Variations on a minibinder for a zeta toxin domain

The target was a zeta toxin domain-containing protein from Pseudomonadota.

Target sequence: MPTLHVIAGPNGCGKSTLTRTKYFGNTLIIDPDAIARRQSDGYAIQSPARVALMQRRAALESCQTHLIETTLSGKGVFRHVESARKKGYTVSLHYIFLESPDVALDRIRNRVKLGGNHVEKEDVKRRFERSYKHLPIMIAQSDEVCLYDNSDSDQPLKIIAKFKYGSWWNEIPDWAVKAIKQSKELDQG

Starting binder sequence: MKKEFTKEQVEDILETGLYVVDEMAMTPEQAITDGAKYSNELSLMRDEDLDYIWNELKYHHYYN

Predicted complex (target, then binder):
């Protein structure tokens, strides 16, 4: 049975760090930055973003286990998730929490100093809030969930809660309680 | 030299624009003015198709 791994959270939360440090077995990692590096030698006809979207579609068509990263700030990822579910995929969510948009902004601004894209504070806040707003929907569509807190640089990617085998374990922090409750209401409809 | 795109082609270009706005931290403004970096088709589009994409990206990012 194929698995769709969804690594999610607002910009600056540590998605790529989690992707690189956690073992996902024989999983195709669909990464537009890696695509861009391969294109640096020549005449790319299609952008890394377009190639990544084409790779997502191809992986679904071949029922291949694959991994995507998403901010979860937009709704486009849900189309991919729904298609995977219709094809019988197990959906495995890893969501990385940051305690405030200010933490996200600080992380993003440090990356801009190292060559990343400039982002406005209002855009960071908007994307942050949308990511959290969409979390209950993503949980409701997932068979396995792992929630992380990456707010504290001294305790990176701290595992907060897991859902597997039909139940949650660990003491669930306040920020997660609401999202889990809302996801159960969506799943019951 | 502007080119006519099919509705399907325009929607694929829009999907890529939504992706870069949502997942790659671009604004709709950056997507349209620097679109050649992720869609060469933008420079060839007729004004009506480009206006459609611009309005969809702007609405999605600022007003959704």

Every structure described here, and every verdict on whether a mutation helped, hurt or preserved binding, was computed rather than measured.

The first candidate carried D34Y, in the binder's second helix, and its predicted binding was greatly improved. The aspartate had made no consistent contact with the target. The tyrosine lay against target residues S47 and A49 and hydrogen bonded to the backbone of A49. One turn along, binder Y38 traded a backbone hydrogen bond to target S47 for contact with Q46 and P48. The larger aromatic side chain probably covered a surface that aspartate could not reach. This candidate became the parent sequence.

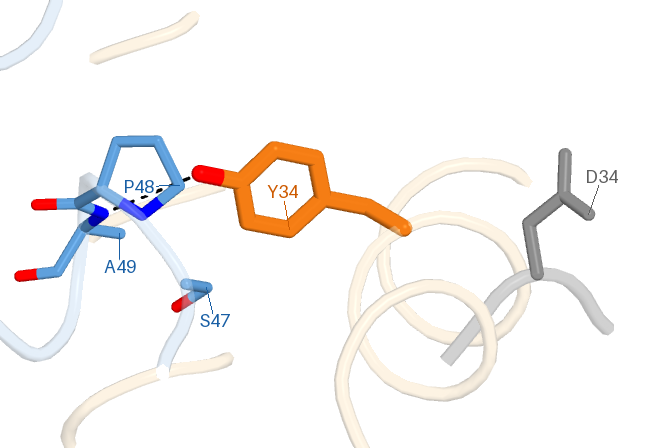
D34Y beside target S47, P48 and A49, with the old binder laid onto the new pose, the old side chain in gray, the new one in orange and target residues in blue. Throughout, dashed lines are the polar contacts of just the one model drawn; the text follows the consensus of the predictions, so the two can differ.

Next came E23R, in the first helix, which reduced predicted binding. The glutamate had rested against target T70 and hydrogen bonded to T70 and T71, including the backbone of T71. Arginine instead formed salt bridges with target D31 and E69 and touched P32. Its neighbor, binder D22, picked up hydrogen bonds to the threonines but lost contact with target G74. The new charge pairs apparently could not replace the fit of glutamate, a hydrogen bond acceptor, among hydroxyl and backbone groups. E23 stayed.

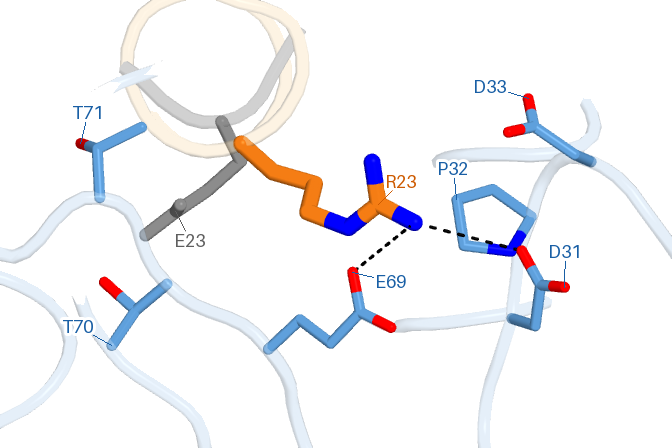
E23R with target D31, P32, D33, E69, T70 and T71.

With Y19R, also in the first helix, the binder was far less likely to bind, by the model. The tyrosine had sat against target P32, A49 and L53, a nonpolar patch well suited to an aromatic ring. The mutant could not be placed reliably on the target, so its contacts are unknown, although a charged side chain is plausibly a poor match for that patch. The mutation was dropped.

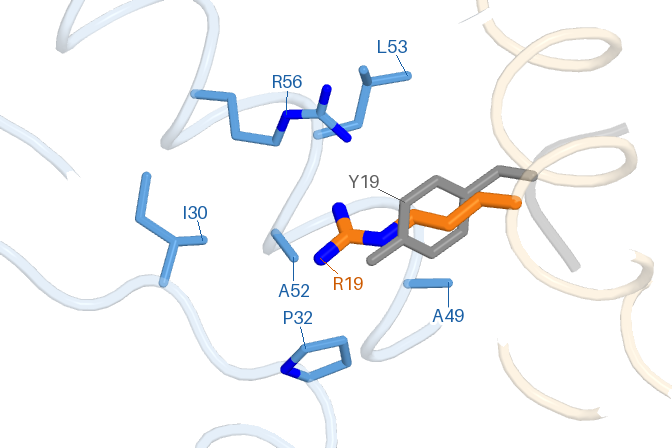
Y19R with target I30, P32, A49, A52, L53 and R56.

T16I, a turn earlier on the same helix, left predicted binding essentially unchanged. Threonine had touched target A49 and R50, whereas isoleucine touched only R50, and binder V21 lost its backbone hydrogen bond to target R127. Both side chains are branched near the backbone, and exchanging the hydroxyl for more hydrocarbon seemed to matter little. The parent sequence kept T16.

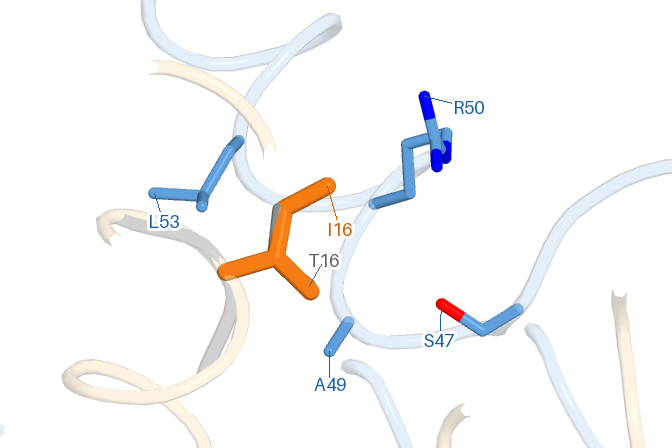
T16I near target S47, A49, R50 and L53.

The pair A25Q/M26D, in the loop after the first helix, sharply reduced predicted binding. Alanine had only grazed target N11 and R127, while glutamine settled against N11 and V119 and made a backbone hydrogen bond to R127. Binder position 26 kept its own backbone bond to R127. Elsewhere, binder Y62 gained contact with target R126, and binder Y38 lost contact with target Q46. These changes do not explain so large a drop, and neither mutation can be blamed alone. Both were discarded.

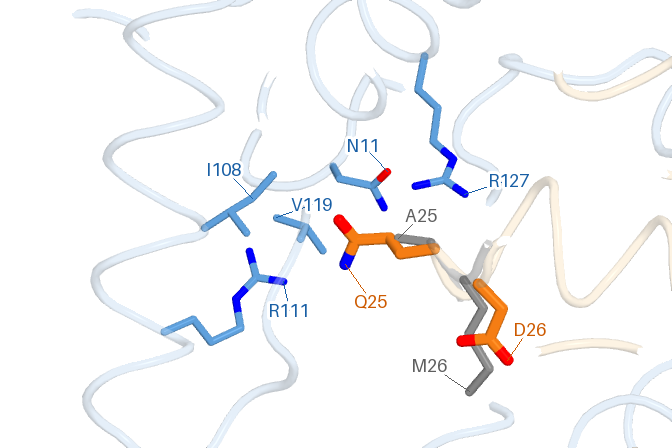
A25Q/M26D among target N11, I108, R111, V119 and R127.

T33E/H60D changed the second and fourth helices together, and predicted binding improved. Binder position 33 had no lasting target contact before or after, and position 60 kept its backbone hydrogen bond to target R130. The differences lay elsewhere: binder D12 gained a salt bridge with target R50, and binder H61 gained hydrogen bonds to target R126 and R127, while binder V21 lost its backbone bond to R127. Extra negative charge may suit this arginine-rich surface, though the contributions of the two mutations cannot be separated. Both joined D34Y in the new parent sequence.

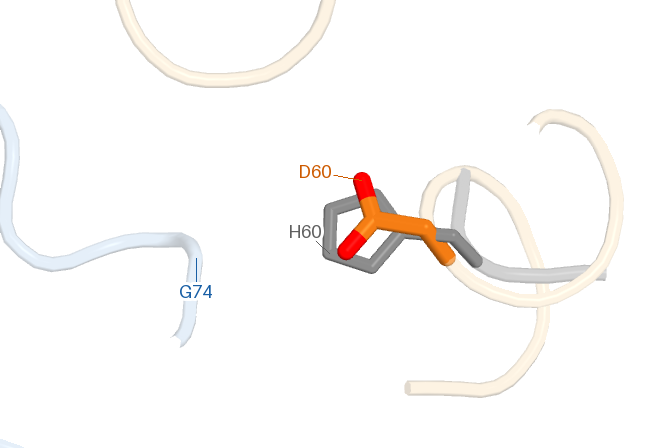
H60D shown with target G74.

At the binder's C-terminus, N64Y made no appreciable difference to predicted binding. Asparagine had leaned on target K75 and hydrogen bonded to it, with a backbone bond to R130. Tyrosine gave up the K75 hydrogen bond, kept the backbone bond, spread across K75, R130 and H134, and hydrogen bonded to H134. Binder Y62 lost its backbone bond to R130. The broader footprint brought no evident benefit, and N64 was retained.

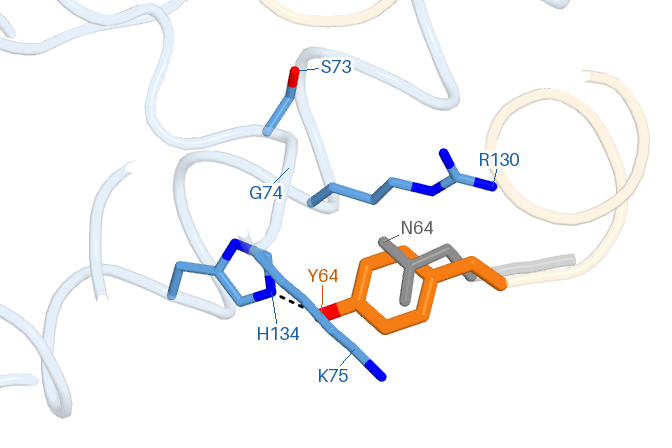
N64Y alongside target S73, G74, K75, R130 and H134.

The candidate with D12E/Y19N, both in the first helix, was much less likely to bind, by the model. D12 had formed salt bridges with target R50 and R57, but E12 engaged only R50. At binder position 19, asparagine still touched target L53 but no longer reached P32 or A49. Uncovering that nonpolar patch is a likely cause, in keeping with Y19R, although D12E may have contributed. The parent sequence stood.

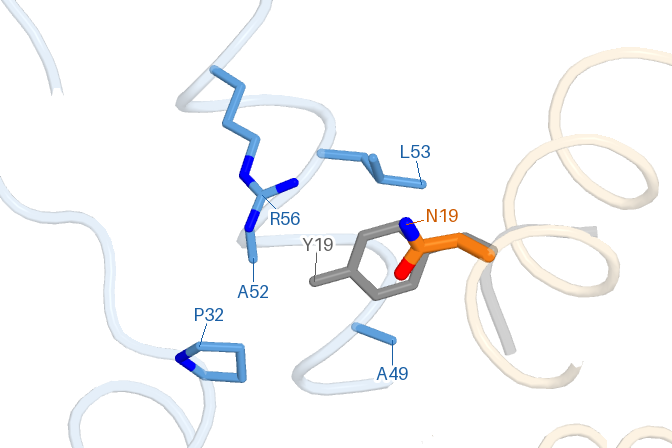
Y19N with target P32, A49, A52, L53 and R56.

For I13V/N64I, predicted binding was about the same as for the parent sequence. Position 13, in the first helix, merely brushed target R50 with either side chain. The terminal isoleucine kept the contact with target K75 and the backbone bond to R130, without the hydrogen bond to K75. Binder T16 gained a hydrogen bond to R50 as binder D12 lost its salt bridge there, and binder H61 lost its bond to target R127. Both mutated positions looked tolerant, but neither change was carried forward.

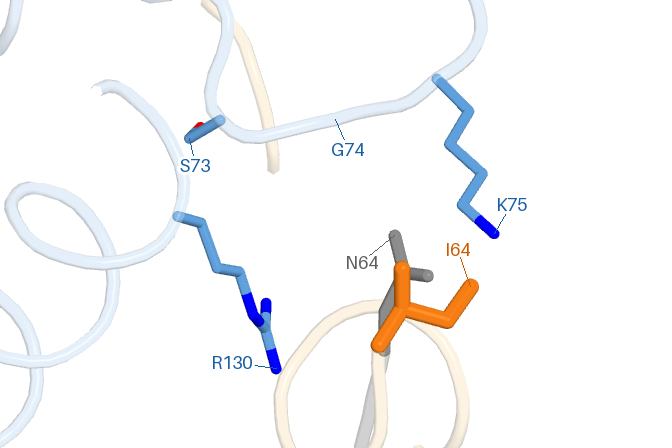
N64I near target S73, G74, K75 and R130.

M26R/Y63K put positive charges in the loop after the first helix and in the fourth helix, and predicted binding was reduced. Binder position 26 still made its backbone hydrogen bond to target R127, and position 63 still had only glancing contact with target R130, though binder Y62 lost its backbone bond to that arginine. Repulsion from the target's arginines is one possible reason, and the loss of methionine, shared with A25Q/M26D, is another. The pair was set aside.

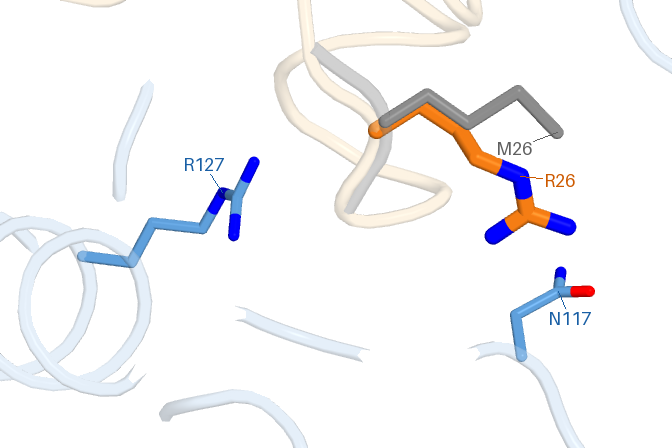
M26R beside target N117 and R127.

Y19R was then tried on the parent sequence that included T33E/H60D, where it greatly reduced predicted binding. Arginine kept the tyrosine's contacts with target A49 and L53, but it lost P32 and brought its positive charge close to target R56. Binder D12 also lost its salt bridge with target R50. Poorer coverage of the patch, compounded by repulsion, would fit this result. Y19 remained.

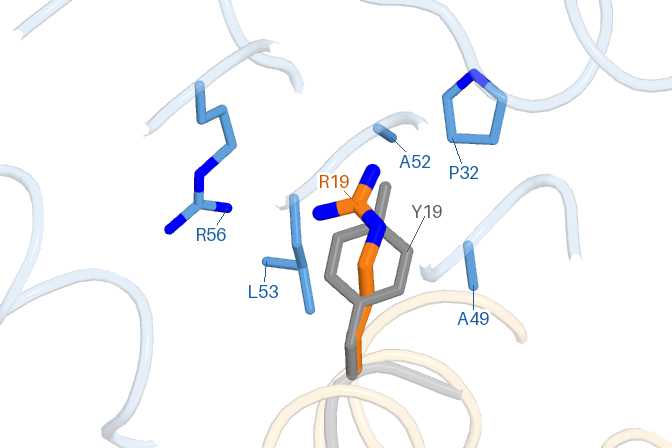
Y19R among target P32, A49, A52, L53 and R56.

With Q30E/N64A, the model found the binder about as likely to bind as before. Q30, in the second helix, had skimmed target H118, and glutamate made no regular contact. The terminal alanine no longer reached target K75 but kept the backbone bond to R130, which suggests that the side chain here was dispensable. The salt bridge from binder D12 to target R50 and the backbone bond from binder Y62 to R130 also disappeared. Neither mutation was adopted.

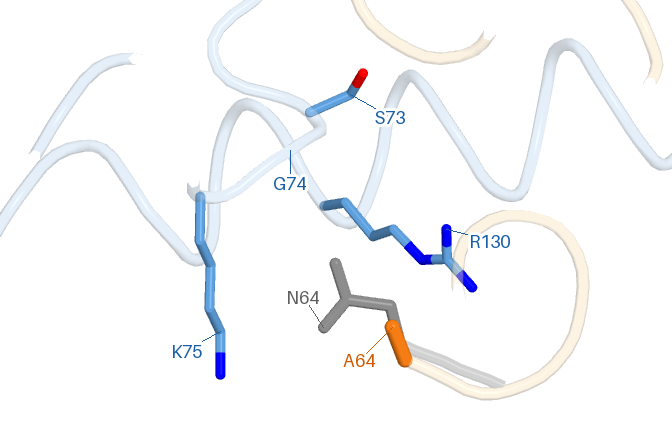
N64A with target S73, G74, K75 and R130.

T16E/A25G, in the first helix and the following loop, left predicted binding roughly unchanged. Glutamate gave up the threonine's contact with target A49, but it hydrogen bonded to S47 and formed a salt bridge with R50. Meanwhile binder D12 lost its salt bridges to target R50 and R57, so one acidic residue may have been standing in for another. Glycine replaced the alanine's contact with target R127 with a backbone hydrogen bond. The parent sequence stayed as it was.

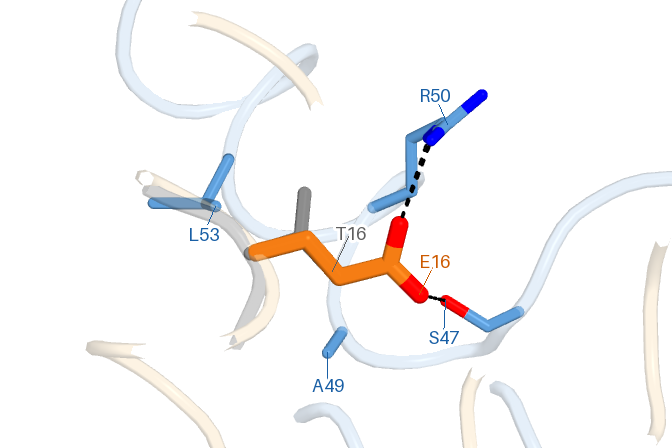
T16E next to target S47, A49, R50 and L53.

V20L, which added a single carbon to a side chain in the first helix, reduced predicted binding. Valine had scarcely reached target A49, leucine rested against it, and no contacts were lost. The contacts therefore do not account for the result. Crowding is conceivable, since binder T16, Y19 and Y34 already surrounded that alanine. Valine was kept.

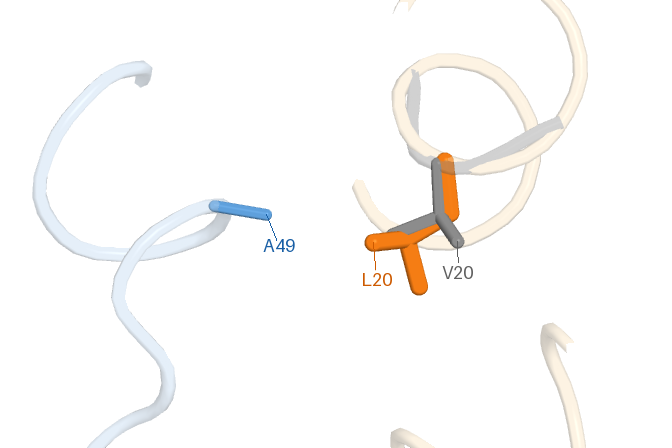
V20L beside target A49.

Y34N/H61Y, in the second and fourth helices, made the binder less likely to bind, by the model. Asparagine lost the tyrosine's hold on target A49 and only grazed S47. At binder position 61, tyrosine kept the histidine's hydrogen bonds to target D123 and R126 and lay against both, but lost the bond to R127. Binder V21 regained its backbone bond to R127, and binder N64 lost its hydrogen bond to target K75. Given the result for D34Y alone, removing that ring probably contributed, while the separate effect of H61Y is unknown. Neither was kept.

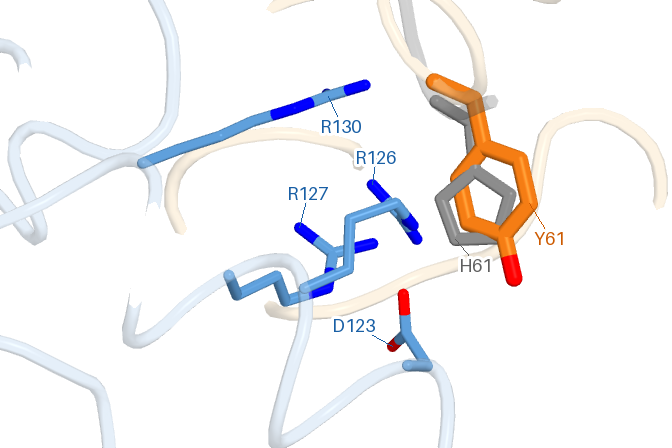
H61Y with target D123, R126, R127 and R130.

For E23R/A25G, predicted binding was strongly reduced. Arginine again left target T70 and T71, this time for salt bridges with target D31, D33 and E69. Glycine made only faint contact with target R127, where alanine had sat. Binder D22 lost its hold on target S73 and G74, and binder H61 no longer nestled against target D123. New contacts from binder Y19, V21 and D22 evidently did not compensate. E23R had been unfavorable alone and probably mattered here too, but the larger drop cannot be assigned to A25G, because the parent sequence had also changed. The pair was rejected.

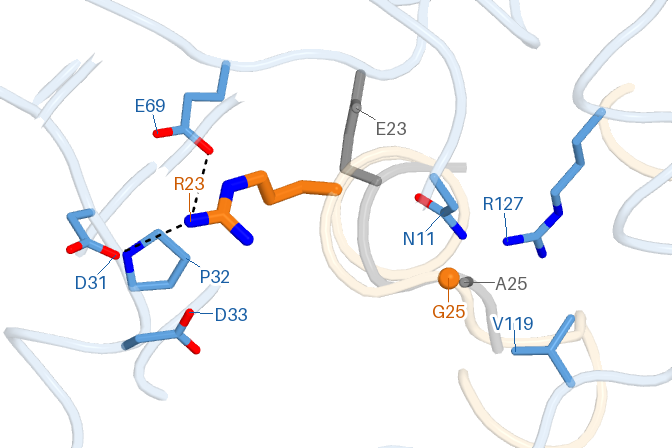
E23R/A25G among target N11, D31, P32, D33, E69, V119 and R127.

The best candidate overall carried T33E/D34Y/H60D. Its predicted binding was greatly improved over the starting binder, and its interface was modelled with confidence.

Final binder sequence: MKKEFTKEQVEDILETGLYVVDEMAMTPEQAIEYGAKYSNELSLMRDEDLDYIWNELKYDHYYN

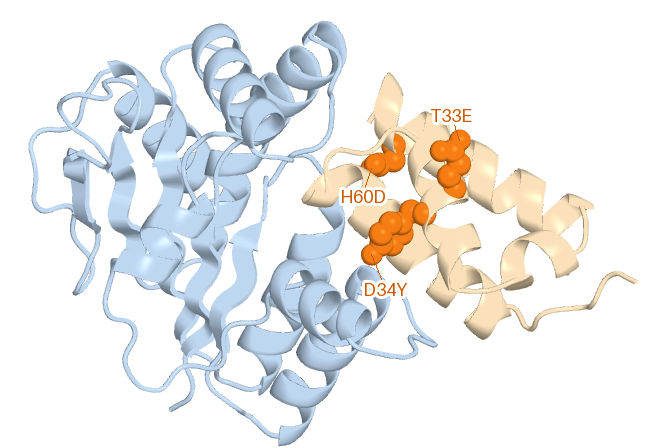
The whole final complex, with the target in pale blue, the binder in pale orange and the side chains of T33E/D34Y/H60D as orange spheres.

Against this target, the predictions favor aromatic side chains around target A49: a tyrosine at binder position 19 covering P32, A49 and L53, and another at position 34 lying on S47 and A49. They favor glutamate at binder position 23, where it can hydrogen bond to target T70 and T71. They also appear to favor an acidic binder, with D12, E15 and E41 meeting target R50 and R57, and with E33 and D60 helping as a pair. Binder H61 and the backbone around it engage the target helix running from D123 to R130, joined by the loop at binder positions 25 and 26.

The predictions leave room for variety at binder positions 16 and 64, and for conservative changes at 13 and 30. They argue against arginine at 19 or 23 and leucine at 20. Asparagine at 19 or 34 and either charge at 26 also look best avoided, though those were seen only alongside other mutations.